Student: The target is a DUF2493 domain-containing protein from Mesorhizobium: MKVLVCGGRDFTDHAFVHAELDRLHAQHHFEVVIEGDARGVDRIAGEWARARGVELMVFPADWKGEGRHAALIRNERMLRDGKPDLVVGFPGGGGTWYTCSLAEKLGVTVIRLA

The starting binder is: QNLSKKEFKKLLEEYRKDFLKKKDKLKKILKKEGFMSMLEKLMYKIFEEGEAKLPNKEIFEKYEDDFFEVAIDIAKEIAK

Predicted structure:
Amino acid sequence: MKVLVCGGRDFTDHAFVHAELDRLHAQHHFEVVIEGDARGVDRIAGEWARARGVELMVFPADWKGEGRHAALIRNERMLRDGKPDLVVGFPGGGGTWYTCSLAEKLGVTVIRLA
Amino acid sequence: QNLSKKEFKKLLEEYRKDFLKKKDKLKKILKKEGFMSMLEKLMYKIFEEGEAKLPNKEIFEKYEDDFFEVAIDIAKEIAK
Repeated sequence: MKVLVCGGRDFTDHAFVHAELDRLHAQHHFEVVIEGDARGVDRIAGEWARARGVELMVFPADWKGEGRHAALIRNERMLRDGKPDLVVGFPGGGGTWYTCSLAEKLGVTVIRLA
Repeated sequence: QNLSKKEFKKLLEEYRKDFLKKKDKLKKILKKEGFMSMLEKLMYKIFEEGEAKLPNKEIFEKYEDDFFEVAIDIAKEIAK
């Protein structure tokens, strides 16, 4: 199962993110974690994946190549190119809301942990 | 040029007012293409205008979520 993990740039509760990912991993058996390389939840999820030997698929925003729309394009790529089976949204702002809502429109199961 | 948090919030309020004046246009997109399509187009426009008023990408990256939130709020208001 491929899981897209998103959440706020300012959400830094490592213990909560690791505990919830451990719980969901035991239930869903994650093979790949998809994240957008933003600070906060994205990087904590990457650390979790590396610590657990789960494959990591990272979609950084290309601010140089895509300029002002880089974050929008990155969020869309995570869904269209990453093709997650599940999206897990930790507490976050509008970018997290957009990613979760776009996933729902595309028919992907979303677990909102906030 | 650095924007204070107060100046940034004032800029976001100006965007809200400006885009709500164009609600008939946005309602046509909503009716023809759906809410998420309208929201996506609105987000691209707000991010474009944000860059024109901000001096560097670091400020734009810092306030990225606020731009998303303004667009989401406007789209929800238009869809009421």

Tutor: All structures and binding effects here are computed predictions, not laboratory measurements.

Student: The binder's Phe68, on helix 3, lies against target Ala71, Leu72, Gly94, Gly95 and Tyr98. Should p.Phe68Ser go into affinity maturation?

Tutor: No; it seems to undermine predicted binding severely, leaving no reliable placement for the binder. Glycines have no side chains, so a large ring can lie close to the backbone there. Serine probably leaves that space unfilled.

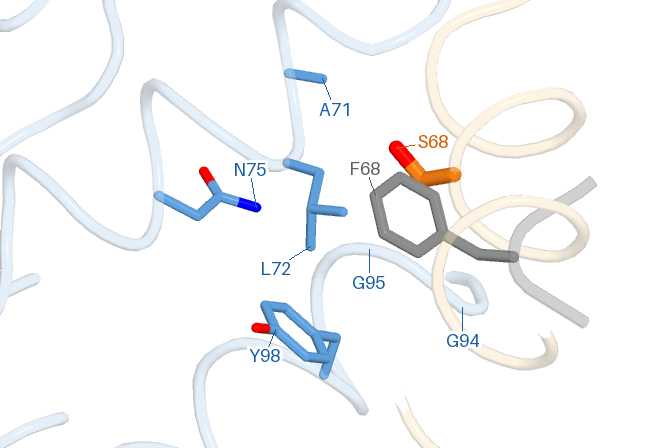
p.Phe68Ser near target Leu72, Gly94 and Tyr98, with the old side chain gray, the new one orange and target residues blue. Only one of the repeated predictions is pictured each time, with dashes for its possible hydrogen bonds; the description keeps to bonds found in a majority of the models.

Student: Binder Glu64 forms salt bridges with target Arg9 and Arg74 and touches Ala71, while Asp65 meets Gly93 and hydrogen-bonds to Gly95's backbone. Can p.Glu64Ser/p.Asp65Asn out-bind the baseline, our best design so far?

Tutor: No, it is predicted to fall far short, with no dependable complex. Losing two negative charges near arginines plausibly hurts, though their effects can't be separated.

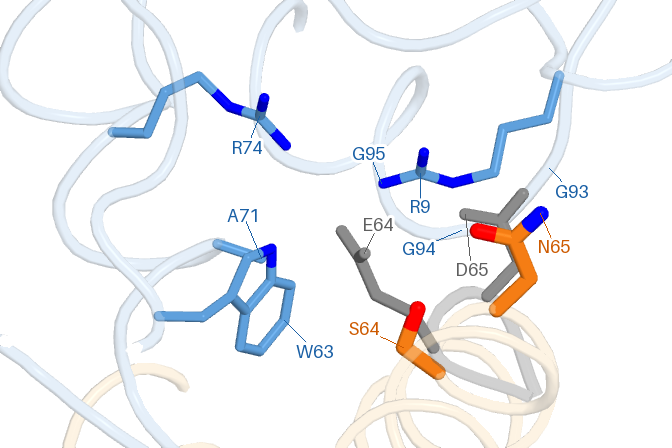
p.Glu64Ser/p.Asp65Asn laid onto the earlier pose, near target Arg9, Arg74 and Gly95.

Student: I'm deciding whether to order p.Phe47Asn. This helix 2 phenylalanine rests against target Arg68. Does the variant bind better or worse?

Tutor: Better; predicted binding improves, and this becomes the baseline. Asn47 still touches Arg68 and adds a hydrogen bond to its backbone. That may outweigh two losses: binder Met43's contact with target Tyr98, and binder Tyr44's backbone hydrogen bond with target His69.

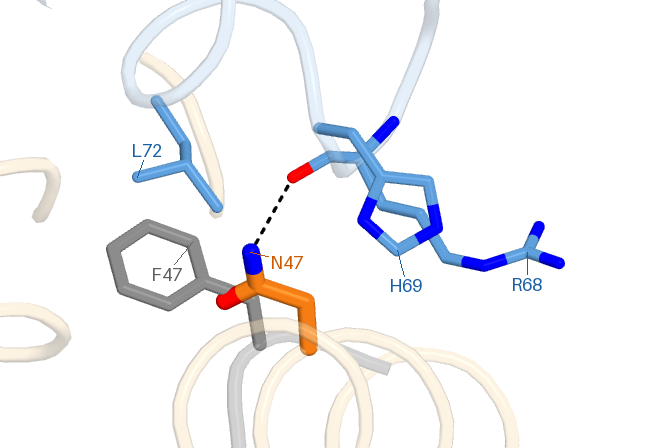
p.Phe47Asn beside target Arg68, His69 and Leu72.

Student: Binder Glu69 hydrogen-bonds to target Gly94's backbone, and binder Ile72 touches Gly94 and Trp97. Is p.Glu69Tyr/p.Ile72Tyr worth taking into maturation?

Tutor: No; modelled binding suffers badly, and the docking becomes uncertain. Two bulky rings may crowd this close approach to the target's backbone.

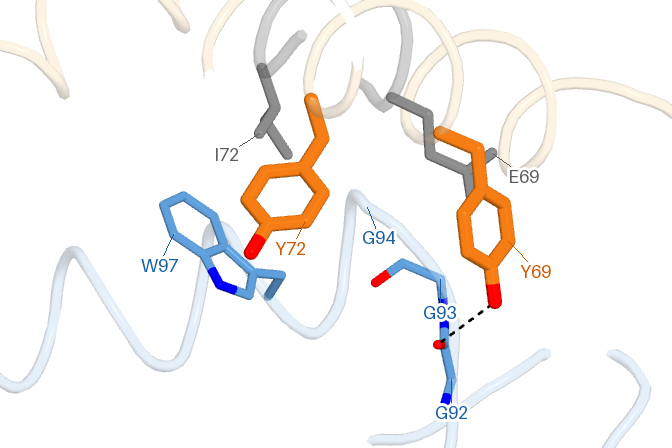
p.Glu69Tyr/p.Ile72Tyr near target Gly93, Gly94 and Trp97.

Student: Can p.Met43Ile/p.Glu61Lys/p.Glu69Ser beat the baseline? Met43 touches target Leu72, Glu61 touches Trp63, and Glu69 has that bond to Gly94.

Tutor: No, it trails far behind in the prediction, without a trustworthy binding mode. Serine may not reach Gly94, and lysine adds positive charge facing an arginine-rich site, but no single mutation can be blamed.

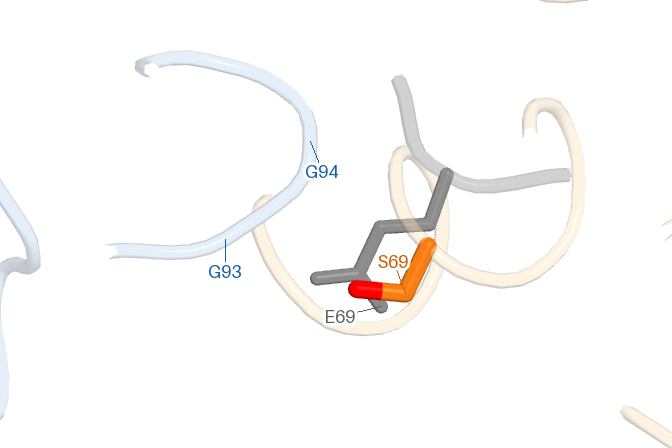
p.Glu69Ser near target Gly93 and Gly94.

Student: Binder Tyr44 leans on target His69 and Leu72, and Phe68 covers the patch around Gly94. Would p.Tyr44Ser/p.Phe68His bind better or worse?

Tutor: Much worse, by prediction, and its position on the target is unresolved. Histidine keeps a ring but is smaller and more polar, while serine may give up hydrophobic contact too.

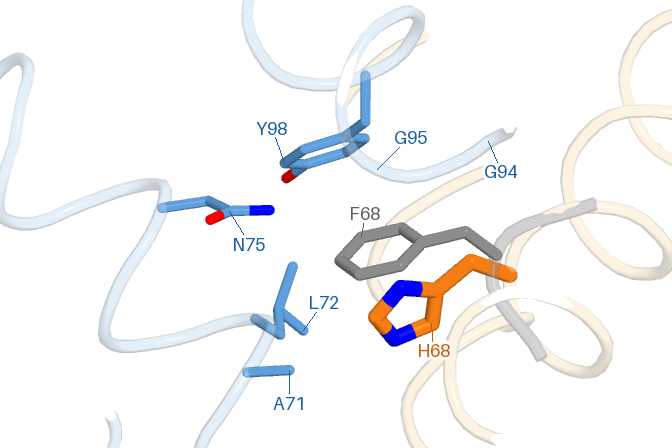
p.Phe68His laid onto the earlier pose, among target Leu72, Gly94 and Tyr98.

Student: Binder Glu48 and Phe60 both contact target Arg68, and Lys76 contacts Trp97. Should p.Glu48Trp/p.Phe60Arg/p.Lys76Met go forward?

Tutor: No; it seems to damage computed binding heavily, and no credible complex emerges. Removing an acid and adding an arginine beside Arg68 could be electrostatically unfavorable, although all three mutations are suspects.

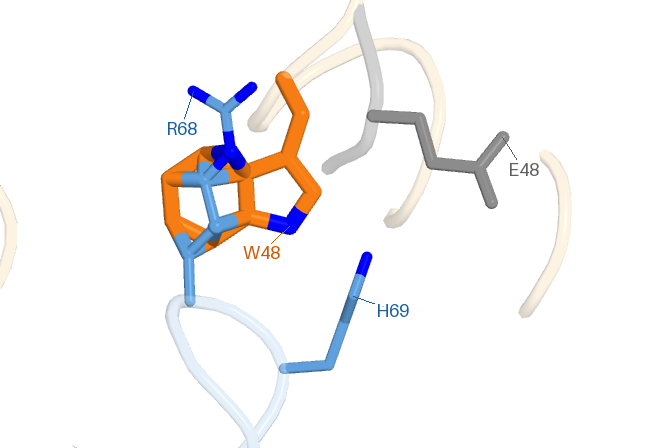
p.Glu48Trp beside target Arg68 and His69.

Student: Can p.Asp65Thr/p.Phe68Leu outdo the baseline? Both original residues contact the target's glycine stretch, Asp65 through its bond to Gly95.

Tutor: No, it is expected to fall well short, with no settled pose. Leucine is hydrophobic but lacks a broad, flat face, and threonine lacks the carboxylate. Either could matter.

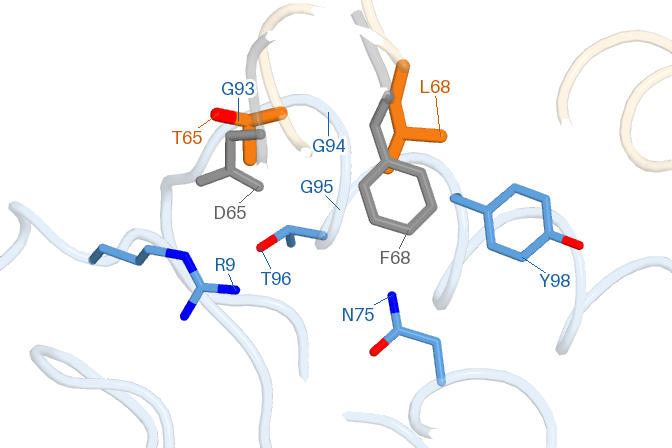
p.Asp65Thr/p.Phe68Leu laid onto the earlier pose, near target Gly94, Gly95 and Tyr98.

Student: Suppose I order p.Tyr44Ile/p.Glu48Asp/p.Lys62Glu. Tyr44 touches target His69 and Leu72, Glu48 touches Arg68, and Lys62 has no lasting contact. Better or worse?

Tutor: Better; predicted binding rises, and all three join Asn47 in the baseline. Ile44 keeps the His69 contact, and Glu62 stays clear of the target. Asp48 gains a salt bridge with Arg68 and a hydrogen bond to His69. The shorter acid may fit better, but the credit belongs to the combination.

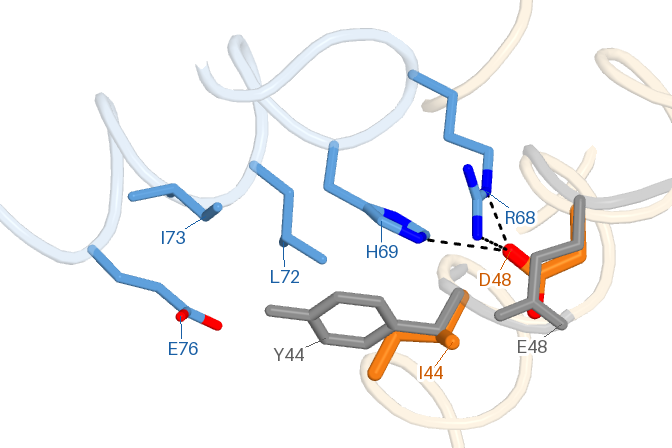
p.Tyr44Ile/p.Glu48Asp near target Arg68, His69 and Leu72.

Student: Binder Asp65 bonds to target Gly95, and Lys76 lies against Trp97. Does p.Asp65Gln/p.Lys76His belong in the maturation round?

Tutor: No; predicted binding deteriorates sharply, and the binder can't be placed reliably. Longer, neutral glutamine may miss Gly95's backbone. Replacing Asp65 has fared badly each time, though always alongside another mutation.

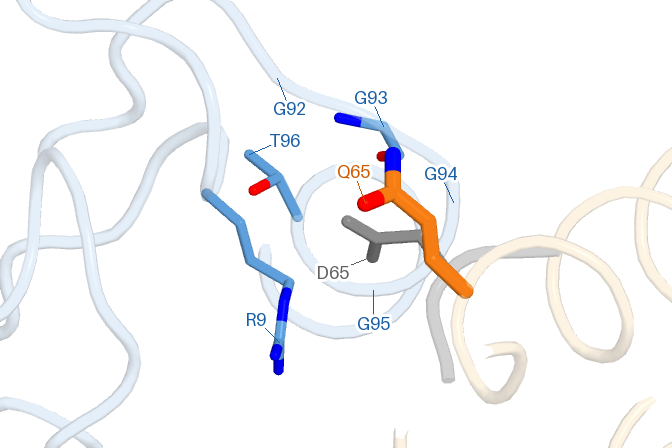
p.Asp65Gln laid onto the earlier pose, near target Arg9, Gly93 and Gly95.

Student: Binder Glu51 pairs with target Arg68. Glu64 pairs with Arg9 and Arg74 and touches Trp63 and Ala71. Can p.Glu51Tyr/p.Glu64Asp out-bind the baseline?

Tutor: No, it falls short in the prediction. Tyr51 touches Arg68 without a salt bridge, and Asp64 keeps Arg9 but loses Arg74. Binder Glu61 gains a backbone hydrogen bond with Arg9, which apparently can't offset two lost charge pairs.

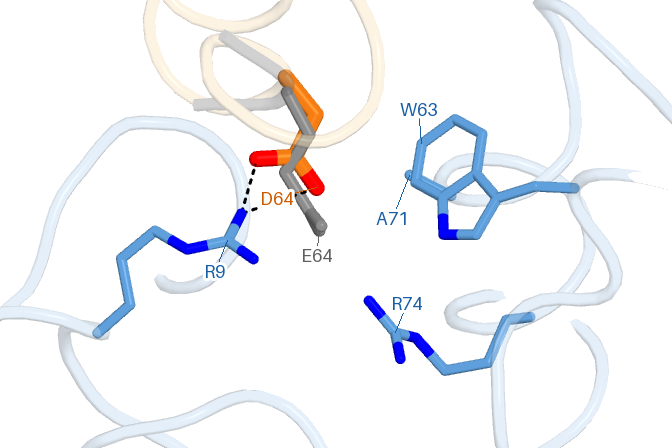
p.Glu64Asp near target Arg9, Trp63 and Arg74.

Student: Binder Lys57, on helix 3, makes no consistent target contact. If I order p.Lys57Glu, should I expect better or worse binding?

Tutor: Worse; predicted binding drops. Glu57 only grazes target Trp63, while binder Asp48 and Glu51 lose their salt bridges to Arg68, and Ile44 loses His69. The effect looks indirect, and the contacts don't reveal its cause.

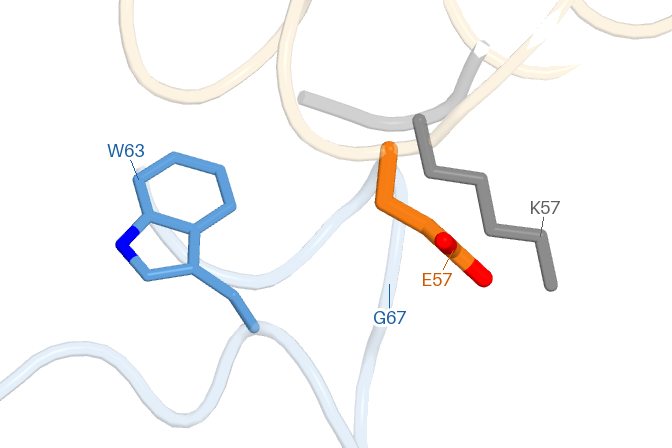
p.Lys57Glu near target Trp63 and Gly67.

Student: Binder Asp48 engages target Arg68 and His69, and Phe68 sits among Leu72, Tyr98 and the glycines. Should p.Asp48Trp/p.Phe68Ser enter maturation?

Tutor: No; it seems to weaken modelled binding greatly, leaving no convincing arrangement. Ser68 alone was very costly earlier, so this says little about Trp48.

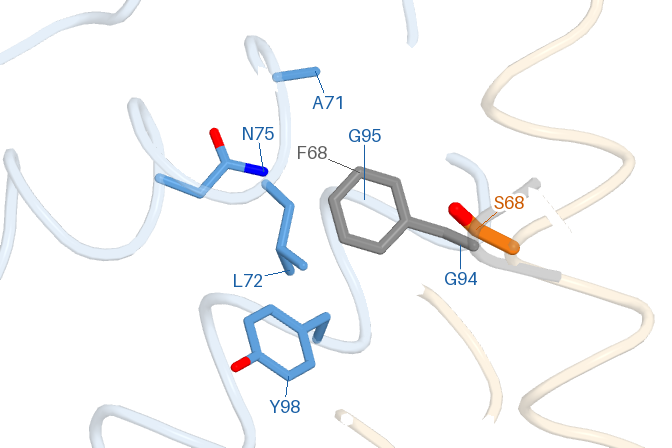
p.Phe68Ser among target Ala71, Leu72, Gly94 and Tyr98.

Student: Binder Met43 now only brushes target Leu72. Can p.Met43Ile alone beat the baseline?

Tutor: No, they are predicted to tie, so Met43 stays. Ile43 contacts target Leu72 and Tyr98, and binder Ile44 also reaches Leu72. Either hydrophobic side chain seems adequate, since the extra contact brings no clear gain.

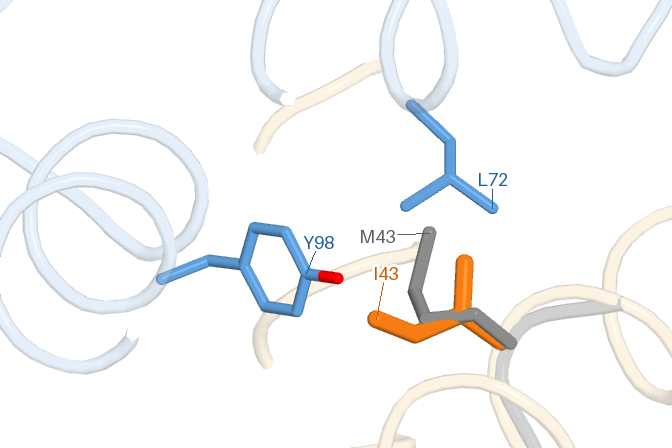
p.Met43Ile beside target Leu72 and Tyr98.

Student: I'm weighing p.Glu64Ile. The glutamate bridges target Arg9 and Arg74 and touches Trp63 and Ala71. Better or worse?

Tutor: Far worse; computed binding plunges. Ile64 still touches Trp63 and Ala71, but both salt bridges vanish, and binder Asp65 loses Gly93. Hydrophobic contact apparently can't replace the charge.

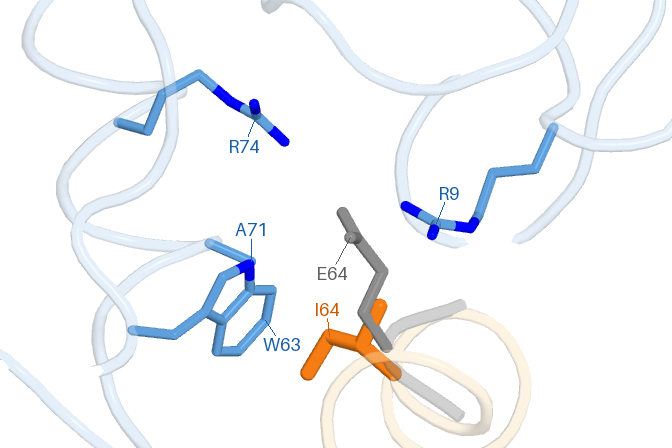
p.Glu64Ile near target Arg9, Trp63, Ala71 and Arg74.

Student: Binder Glu40 sits near the like-charged target Glu76, and Met43 skims Leu72. Should p.Glu40Arg/p.Met43Ile go into maturation?

Tutor: Yes; it seems to boost predicted binding, and both enter the baseline. Arg40 forms a salt bridge with Glu76, and Ile43 meets Leu72 and Tyr98. Binder Ile44 and Glu64 also gain contact with Leu72 and Arg9, respectively. Since Ile43 alone tied, turning repulsion into attraction probably drives the gain.

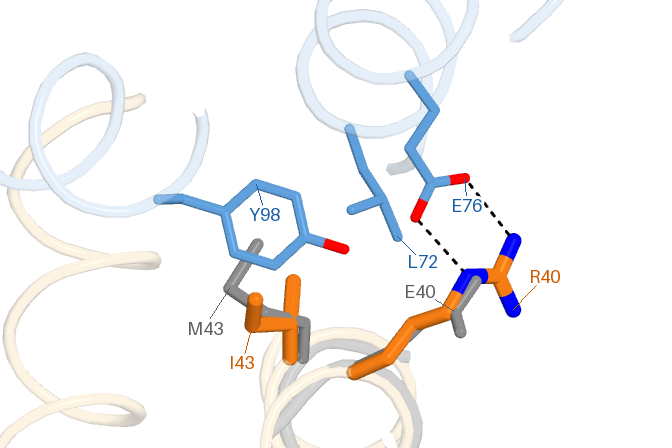
p.Glu40Arg/p.Met43Ile near target Leu72, Glu76 and Tyr98.

Student: Binder Glu62 has no stable contact, while Glu64 holds target Arg9 and Arg74. Can p.Glu62Arg/p.Glu64Arg surpass the baseline?

Tutor: No, it falls far short in the model. Arg62 makes a backbone hydrogen bond with Arg9, and binder Asp65 gains a salt bridge there, but Arg64 puts positive charge beside both target arginines. Binder Phe60, Asp65 and Phe68 also lose contacts. Repulsion is the likeliest cause.

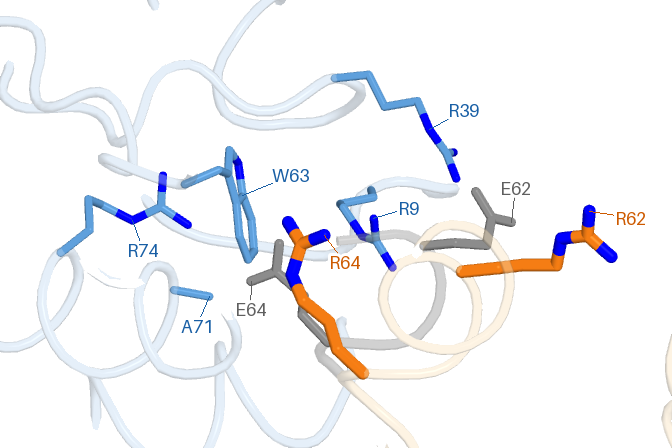
p.Glu62Arg/p.Glu64Arg near target Arg9, Arg39 and Arg74.

Student: What about ordering p.Glu64Asp alone, shortening the side chain that bridges target Arg9 and Arg74? Better or worse?

Tutor: Much worse; predicted binding drops, and no reliable complex forms. The earlier Asp64 variant, though less impaired, missed Arg74, so reach probably matters as well as charge.

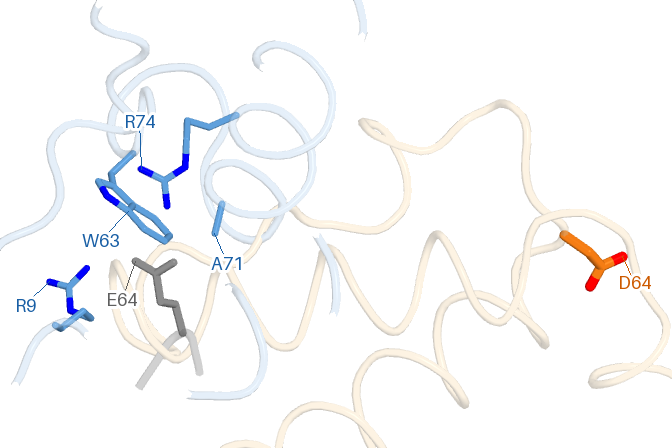
p.Glu64Asp laid onto the earlier pose, near target Arg9, Trp63 and Arg74.

Student: Binder Ile59, on helix 3, has no persistent target contact. Should p.Ile59Leu go into maturation?

Tutor: Optional; predicted binding seems unaffected, and the baseline keeps Ile59. Leu59 doesn't engage the target either. Some contacts elsewhere come and go, but this conservative swap appears tolerated.

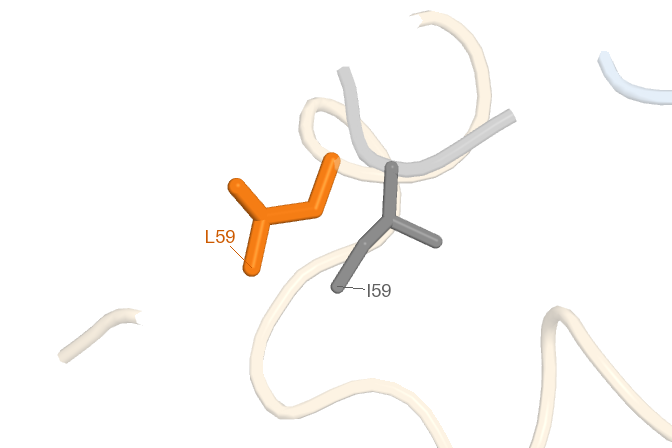
p.Ile59Leu, with no target residue close enough to draw.

Student: Which design is best overall?

Tutor: The one carrying p.Glu40Arg/p.Met43Ile/p.Tyr44Ile/p.Phe47Asn/p.Glu48Asp/p.Lys62Glu. It has a confidently modelled interface and is predicted to bind far better than the start: QNLSKKEFKKLLEEYRKDFLKKKDKLKKILKKEGFMSMLRKLIIKINDEGEAKLPNKEIFEEYEDDFFEVAIDIAKEIAK

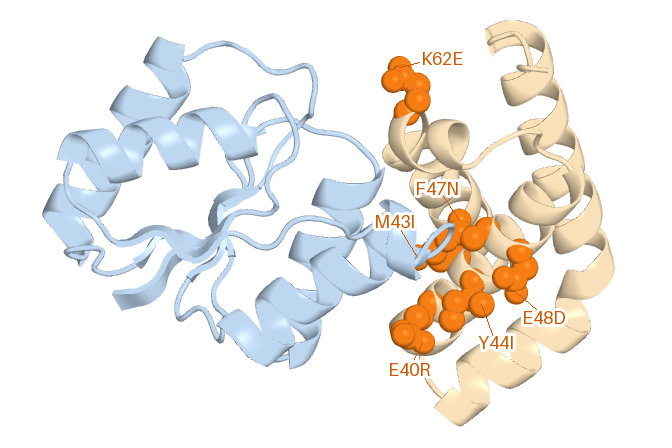
The final complex, with the target pale blue, the binder pale orange and side chains that differ from the start as orange spheres.

Student: So what does this target want from a binder?

Tutor: On helix 3, the predictions favor keeping Phe68's broad ring against target Leu72, Tyr98 and the glycines, and Glu64's long acidic side chain between Arg9 and Arg74. They also favor keeping Asp65 and Glu69 for backbone hydrogen bonds, and Ile72 beside Trp97, though these three were only changed in combinations.

On helix 2, they favor a positive residue at 40 facing target Glu76, hydrophobic residues at 43 and 44 against Leu72, and Asn47 bonding to Arg68's backbone. Acids at 48 and 51 complement that arginine's charge.

They argue against smaller or more polar residues at binder position 68, against shortening, neutralizing or reversing the charge at 64, and against paired tyrosines at 69 and 72. Even positions without steady contacts need care, as replacing Lys57 with glutamate lowers predicted binding.